The target is deoxyribodipyrimidine photo-lyase from Vibrio, possibly just one domain of it.

Target sequence: MKLVWLRRDLRAVDNAALNEALISGEPVCALFVATPQQWQQHDLAPIQADLIYRRLFALQEELSALNVPLLYREVATFADSVDAVQQVAVASGAKQVLANRDYELNEQKRDALAAERLQQHGIDWHSFDDKCVMAPGSV

Starting nanobody binder, numbered sequentially: QVQLQESGGGLVQPGGSLRLSCAASGFTIRNNPMRWYRQAPGEEREFVAFILNDDDFINYADSVKGRFTISRDNGKNTLYLQMNSLKPEDTAVYFCVADSIRYGESWGQGTQVTVSS

Predicted structure:
């Protein structure tokens, strides 16, 4: 089973990590980890947060057409996201976690920590350059 | 609101069997991953079983593999755990777990399983 960790790439089309996960024909699960308290602390507008959730509901249907369930977790901080990803990957029996690269410093540090912790459980981390970025609000 | 209600627990002798049910309301289990966890007194919650889709992919904890079977009935919106060859170490409160978009992780109230001679 392959786990695709979705961050800003909330789309089923032209998604490098998702496309790579689907190539083998192995079972694929997608995961989104929300940090709504941290979104408020970083001045994310309530309308933008609501549009993320509306995008998630639509994405769930799009992924269902590909036989890819969308799993959702909510945590307090970006650092807690690593714990959530690890727990889901272990519980689901994932052998690989795939994600599109984030290029911001804090997100790169988070992803490096995730890769390290997953490797300790024998789970491979794979990241991809994905040049299609979902615009905030999508409206 | 997501509501999960477990049932089917009880007292059973070692080697016995039980079937747990988890009825969901306010949430459709079809094509959504579902899980079973358990918690023995004084211990942390422990993963038991995961189902990705209907029968597409299933994962079990090593301690229950070959003895437990997770399944679902989408028509009844109900998750199941068939537990065979029960051991004293399987004694715990068993929870079904769902993740819903926006409301997060939802846990049932749990059902007690006691395995003793």
């Amino acid at each position: 089973m392959k786990l695709v960790w979705l961050r800003r790439d909330l789309r089923a089309v032209d998604n490098a990590a998702l496309n790579e996960a689907l190539i083998s024909g192995e079972p694929v699960c997608a995961l989104f980890v929300a940090t709504p308290q941290q979104w408020q602390q970083h001045d994310l507008a309530p309308i933008q947060a609501d549009l993320i959730y509306r995008r998630l509901f639509a994405l769930q249907e799009e992924l269902s057409a590909l036989n890819v369930p969308l799993l959702y977790r909510e945590v307090a901080t970006f650092a807690d996201s690593v714990d959530a990803v690890q727990q889901v990957a272990v519980a689901s029996g994932a052998k690989q976690v795939l994600a599109n690269r984030d290029y911001e410093l804090n997100e790169q540090k988070r992803d490096a920590l995730a890769a390290e912790r997953l490797q300790q459980h024998g789970i491979d981390w794979h990241s991809f350059d994905d040049k299609c970025v979902m615009a905030p609000g999508s409206v | 609101q997501v509501q999960l209600q477990e049932s089917g627990g009880g007292l059973v002798q070692p080697g016995g069997s039980l079937r747990l049910s988890c009825a969901a309301s306010g949430f459709t289990i079809r094509n959504n991953p579902m899980r079973w966890y358990r918690q023995a007194p004084g211990e942390e919650r422990e993963f038991v079983a995961f189902i990705l889709n209907d029968d597409d992919f299933i994962n079990y904890a090593d301690s229950v593999k070959g003895r437990f079977t997770i399944s679902r009935d989408n028509g009844k919106n109900t998750l199941y755990l068939q537990m065979n060859s029960l051991k004293p170490e399987d004694t715990a409160v068993y929870f079904c777990v769902a993740d819903s978009i926006r409301y997060g992780e939802s846990w049932g109230q749990g059902t007690q399983v006691t395995v003793s001679s």

Nothing here was measured: all structures and effects on binding are model predictions.

Q: What do Leu52→Asn and Asn59→Tyr in the binder's CDR2, with Arg102→Phe in CDR3, do?

A: Predicted affinity is far lower, and the model cannot place the variant reliably. In the parent, Leu52 touches target Cys29 and Pro69, while Asn59 hydrogen-bonds to the backbone of target Ala91. Arg102 has no lasting contact, so disturbing CDR2 is a plausible cause.

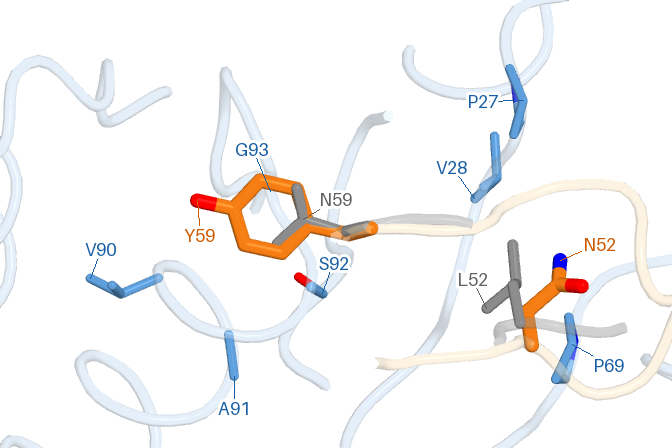
Asn59→Tyr and Leu52→Asn near target Pro69, Ala91 and Ser92, with old side chains gray, new ones orange and target residues blue. Dashes in these pictures mark polar contacts in a single prediction; the text follows the consensus of the predictions, so the two can differ.

Q: How does Phe57→Asn in CDR2 fare with Ile101→Phe in CDR3?

A: It scores about level with the parent, which stays. Binder Asn57 still meets target Met1 and Pro27. Phe101 keeps isoleucine's contacts with Leu56, Phe57 and Gln60 on a target helix and Leu70 on a strand, and adds target Tyr72. A ring evidently fits this largely hydrophobic patch.

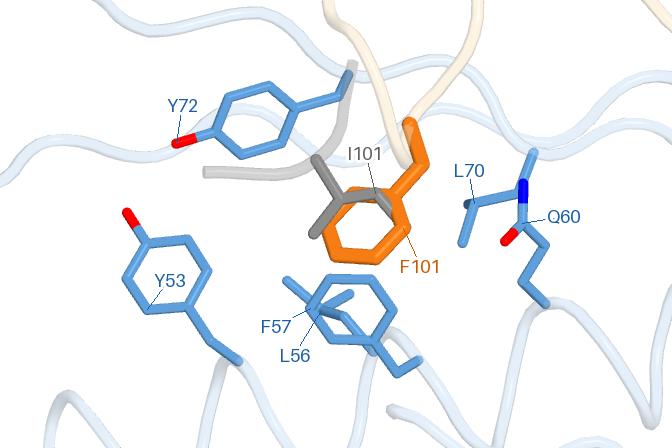
Ile101→Phe beside target Leu56, Phe57, Leu70 and Tyr72.

Q: What about Pro33→Leu in CDR1 with Arg102→Leu?

A: The pair is expected to hurt badly, and no dependable complex emerges. The parent's Pro33 rests against target Pro69 and Leu71. Leucine is also nonpolar, but may lack the compact shape and backbone rigidity needed there.

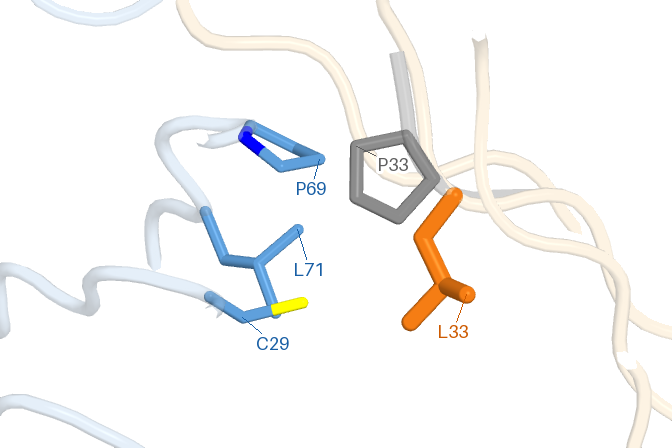
Pro33→Leu near target Cys29, Pro69 and Leu71.

Q: Suppose Ile29→Leu in CDR1 joins Leu52→Phe and Phe57→Val?

A: This variant is much less likely to bind, by the model, and its position is uncertain. Binder Ile29 has no regular target partner. The other mutations reshape the nonpolar surface facing target Met1, Pro27, Cys29 and Pro69, perhaps spoiling the fit.

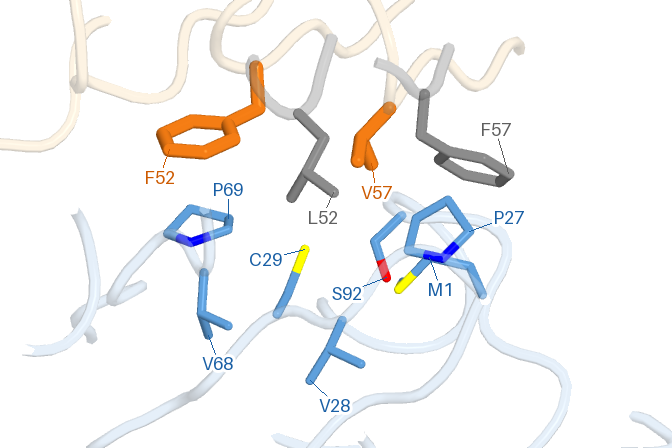
Leu52→Phe and Phe57→Val near target Met1, Pro27, Cys29 and Pro69.

Q: What follows from Asn31→Trp in CDR1 with Phe50→Thr and Leu52→Ile in CDR2?

A: The variant scores far below the parent, with no settled placement. Binder Asn31 only grazes target Ser64 and Pro69, whereas Phe50 leans on target Ser92. Losing that ring, adding tryptophan's bulk or moving the branch at 52 could each matter.

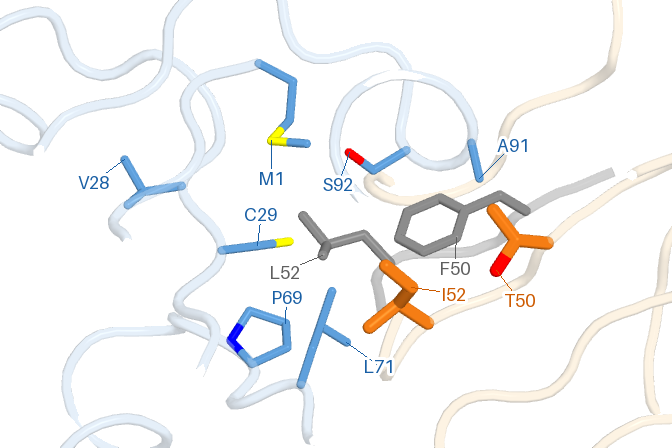
Leu52→Ile and Phe50→Thr near target Cys29, Pro69 and Ser92.

Q: How do Leu52→Tyr, Ile101→Phe and Arg102→Leu combine?

A: Predicted affinity falls steeply, and the binding geometry is unresolved. Phe101 was accommodated earlier, so suspicion falls on tyrosine beside target Cys29 and Pro69, the removal of the binder's charge at 102, or the combination.

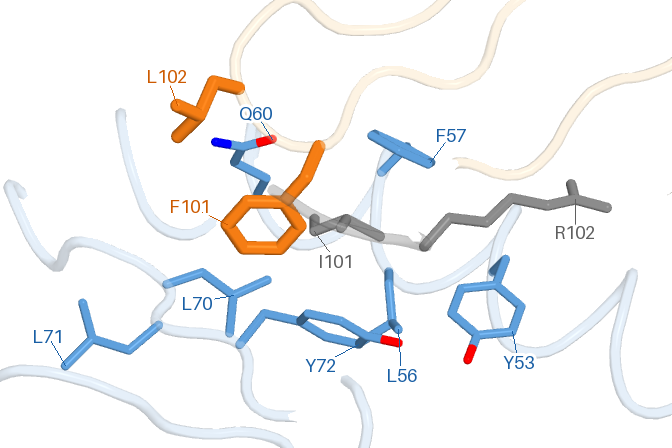
Ile101→Phe and Arg102→Leu near target Phe57, Gln60 and Tyr72.

Q: And Leu52→Tyr with Ile101→Phe, leaving Arg102 alone?

A: This too scores far lower, without a trustworthy complex. The drop therefore does not require losing Arg102. Tyr52 may be poorly accommodated in this particular sequence, but the contacts do not show why.

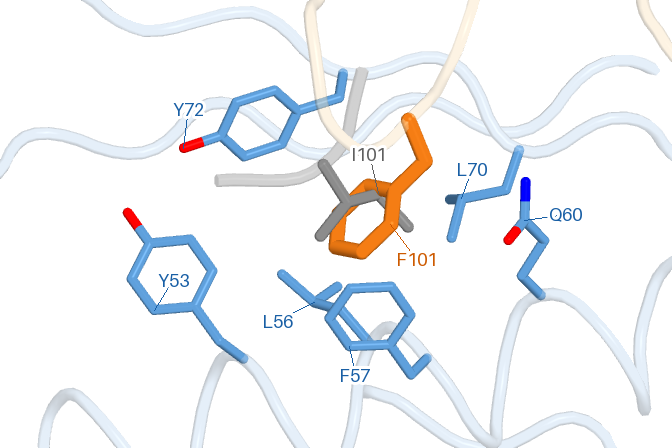
Ile101→Phe near target Leu56, Phe57, Leu70 and Tyr72.

Q: What happens with Asp99→Glu, Ile101→Phe and Gly104→Ser, all in CDR3?

A: Predicted affinity is higher, and this variant becomes the parent. Glu99 keeps the salt bridge to target Arg73 but loses target Leu71. Phe101 adds target Tyr53 and Tyr72, plus a backbone-to-backbone hydrogen bond with target Leu70. Ser104 lacks glycine's faint touch on that Tyr72. The unchanged Arg102 gains a backbone hydrogen bond to target Gln60 and a salt bridge with target Glu61. The loop seems better seated, though no single mutation can claim the credit.

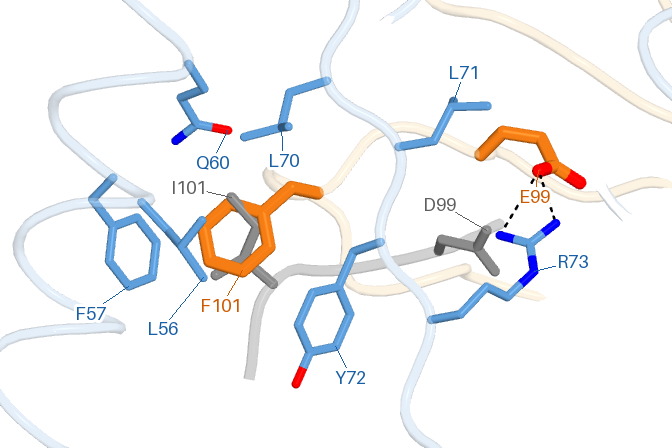
Ile101→Phe and Asp99→Glu beside target Leu70, Tyr72 and Arg73.

Q: How does CDR2 respond to Phe50→Asn, Leu52→Phe and Asn59→Ser?

A: The model makes binding much less likely and finds no convincing arrangement. The parent's Asn59 hydrogen-bonds to the backbone of target Val90 and Ala91, which the shorter serine may not reach. The binder also loses the ring against target Ser92 and gains bulk beside target Cys29.

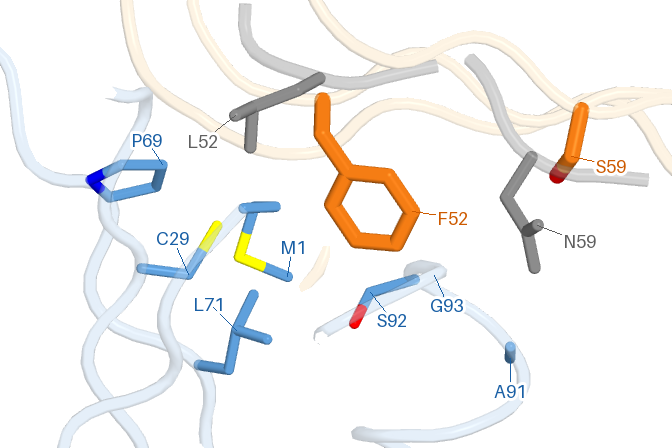
Leu52→Phe and Asn59→Ser near target Cys29, Pro69 and Ala91.

Q: What comes of Pro33→Gly and Arg35→Thr in CDR1, with Asn53→Lys in CDR2?

A: They are expected to hurt greatly, leaving the docking uncertain. Binder Arg35 lies near the like-charged target Arg73, so removing it might relieve repulsion. Any relief is apparently outweighed, perhaps because glycine cannot cover target Pro69 and Leu71, or lysine fits worse than asparagine against that proline.

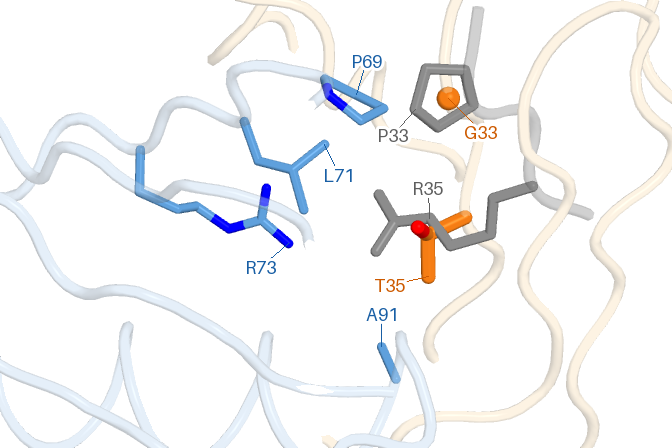
Arg35→Thr and Pro33→Gly near target Pro69, Leu71 and Arg73.

Q: Where do Phe57→Leu and Phe101→Val leave the binder?

A: It scores far below the parent and cannot be positioned with confidence. Valine probably covers too little of the patch from target Tyr53 to Tyr72. Leucine also replaces the binder ring lying against target Met1, Pro27 and Gly93.

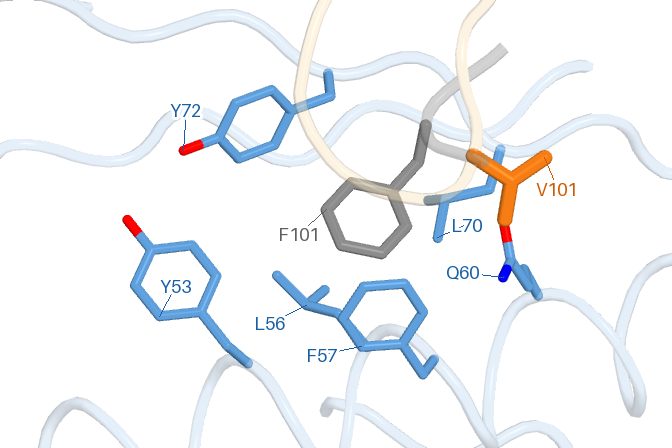
Phe101→Val near target Tyr53, Phe57, Leu70 and Tyr72.

Q: What if Phe57→Leu is paired with Pro33→Met?

A: Predicted affinity is much lower, with no reliable complex. Flexible methionine may substitute poorly for proline against target Pro69 and Leu71. Yet both variants carrying binder Leu57 score poorly, so the blame cannot be divided.

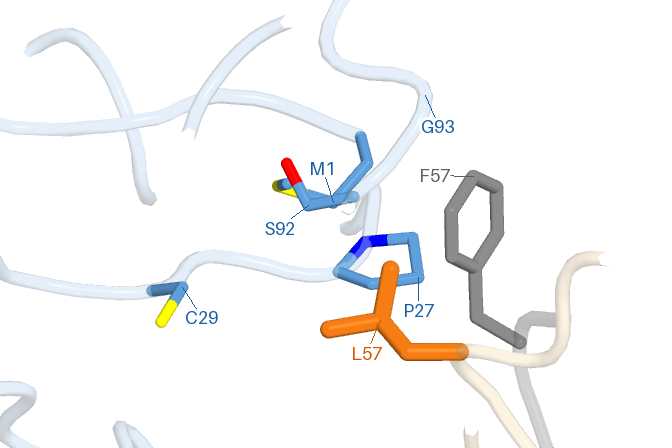
Phe57→Leu near target Met1, Pro27 and Gly93.

Q: What is the effect of Leu52→Tyr with Asp55→Gly in CDR2?

A: The variant is more likely to bind, by the model, and is carried forward. Tyr52 retains target Cys29 and Pro69, adds Met1, Pro27 and Val28, and hydrogen-bonds to the backbone of target Val28 and Asn67. Gly55 gives up aspartate's bond to that Asn67. Binder Phe50 reaches target Met1, while Arg102 trades its bonds to target Gln60 and Glu61 for contact with target Phe57. Glycine may let the loop accommodate the tyrosine that fared badly earlier, although CDR3 also differs now.

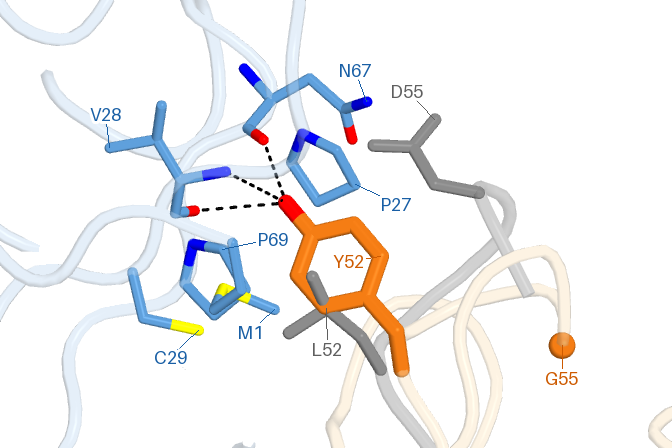
Leu52→Tyr and Asp55→Gly beside target Val28, Cys29, Asn67 and Pro69.

Q: How do Pro33→Val and Glu99→Tyr compare with the parent?

A: They score far below it, and the complex is poorly defined. Neutral tyrosine cannot keep the salt bridge to target Arg73, and valine alters the fit against target Pro69 and Leu71. Either could explain the drop.

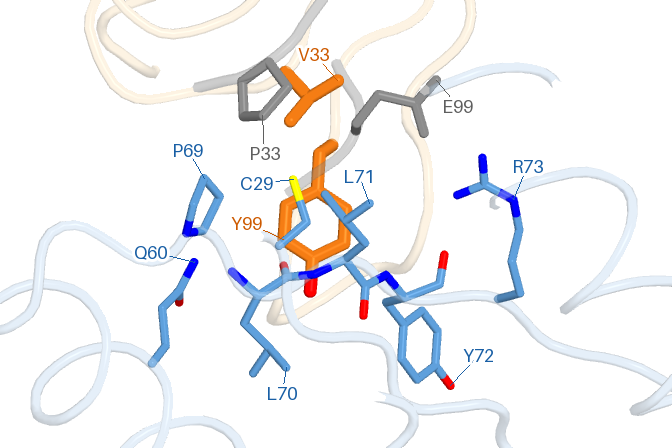
Glu99→Tyr and Pro33→Val near target Pro69, Leu71 and Arg73.

Q: What does the model make of Phe50→Arg with Phe101→His?

A: It expects them to hurt severely and gives no credible placement. Arginine brings charge where a ring met target Met1 and Ser92. Histidine is smaller and more polar than phenylalanine, probably a poorer match for target Leu56, Phe57 and Leu70.

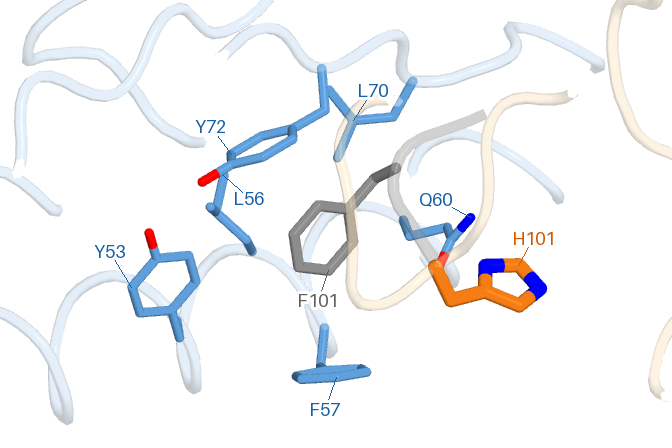
Phe101→His near target Leu56, Phe57, Leu70 and Tyr72.

Q: What do Tyr52→Lys, Phe57→Trp and Glu99→Asp do together?

A: They are expected to help, and all three are kept. Lys52 loses target Met1 and Val28 but still lies along Pro27, Cys29 and Pro69, presumably using its hydrocarbon stem, and bonds to the backbone of target Asn67. Trp57 keeps target Met1 and Pro27, exchanging Gly93 for a hydrogen bond to the backbone of target Ser92. Asp99 regains target Leu71 and retains the salt bridge. Binder Asp54 now bonds to target Asn67 and Asp56 touches target Pro27, while Phe50 loses target Met1 and Arg102 loses target Gln60. The individual contributions remain unknown.

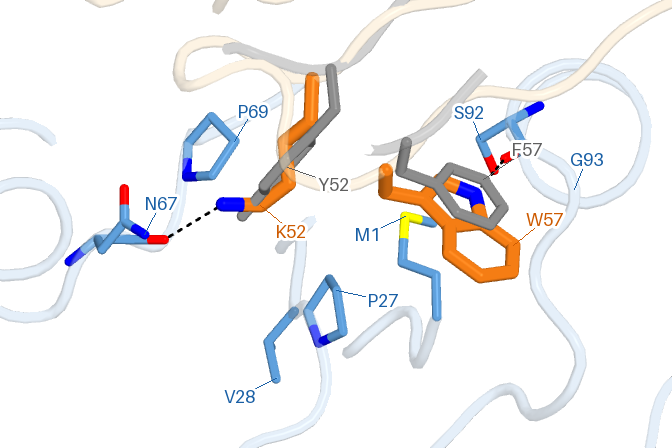
Tyr52→Lys and Phe57→Trp beside target Pro27, Asn67, Pro69 and Ser92.

This variant is the best overall, with a confidently modelled interface and predicted affinity far above the start. It differs by Leu52→Lys, Asp55→Gly, Phe57→Trp, Ile101→Phe and Gly104→Ser, and its Ser104 now hydrogen-bonds to the backbone of target Tyr72.

Final sequence: QVQLQESGGGLVQPGGSLRLSCAASGFTIRNNPMRWYRQAPGEEREFVAFIKNDGDWINYADSVKGRFTISRDNGKNTLYLQMNSLKPEDTAVYFCVADSFRYSESWGQGTQVTVSS

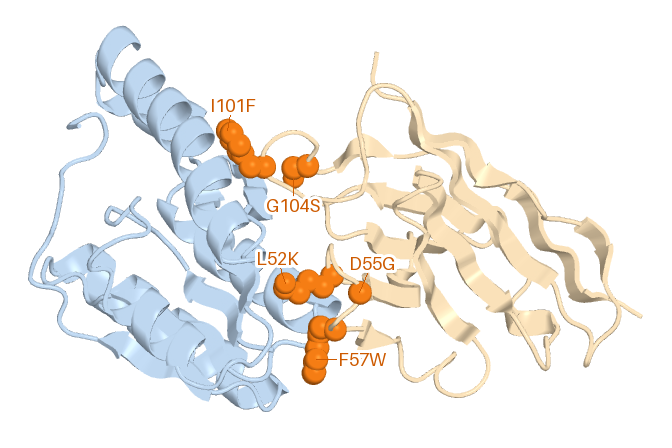
The final complex, with target pale blue, binder pale orange and side chains that differ from the start as orange spheres.

For this target, the predictions favor phenylalanine at binder position 101 against the hydrophobic helix-and-strand patch, and acidic residues at 99 and 105 facing target Arg73. In CDR2, they favor Lys52 or Tyr52 alongside Gly55, combining nonpolar contact with backbone hydrogen bonding, and a ring at 57 over target Met1 and Pro27, though asparagine was tolerated once.

They also favor keeping binder Pro33 against target Pro69 and Leu71, Phe50 against target Ser92, and Asn59 bonded to the target backbone. Avoid replacing these three, removing the acid at 99, placing leucine or valine at 57, or putting valine or histidine at 101. Mutations always came in groups, so these preferences are inferences about combinations.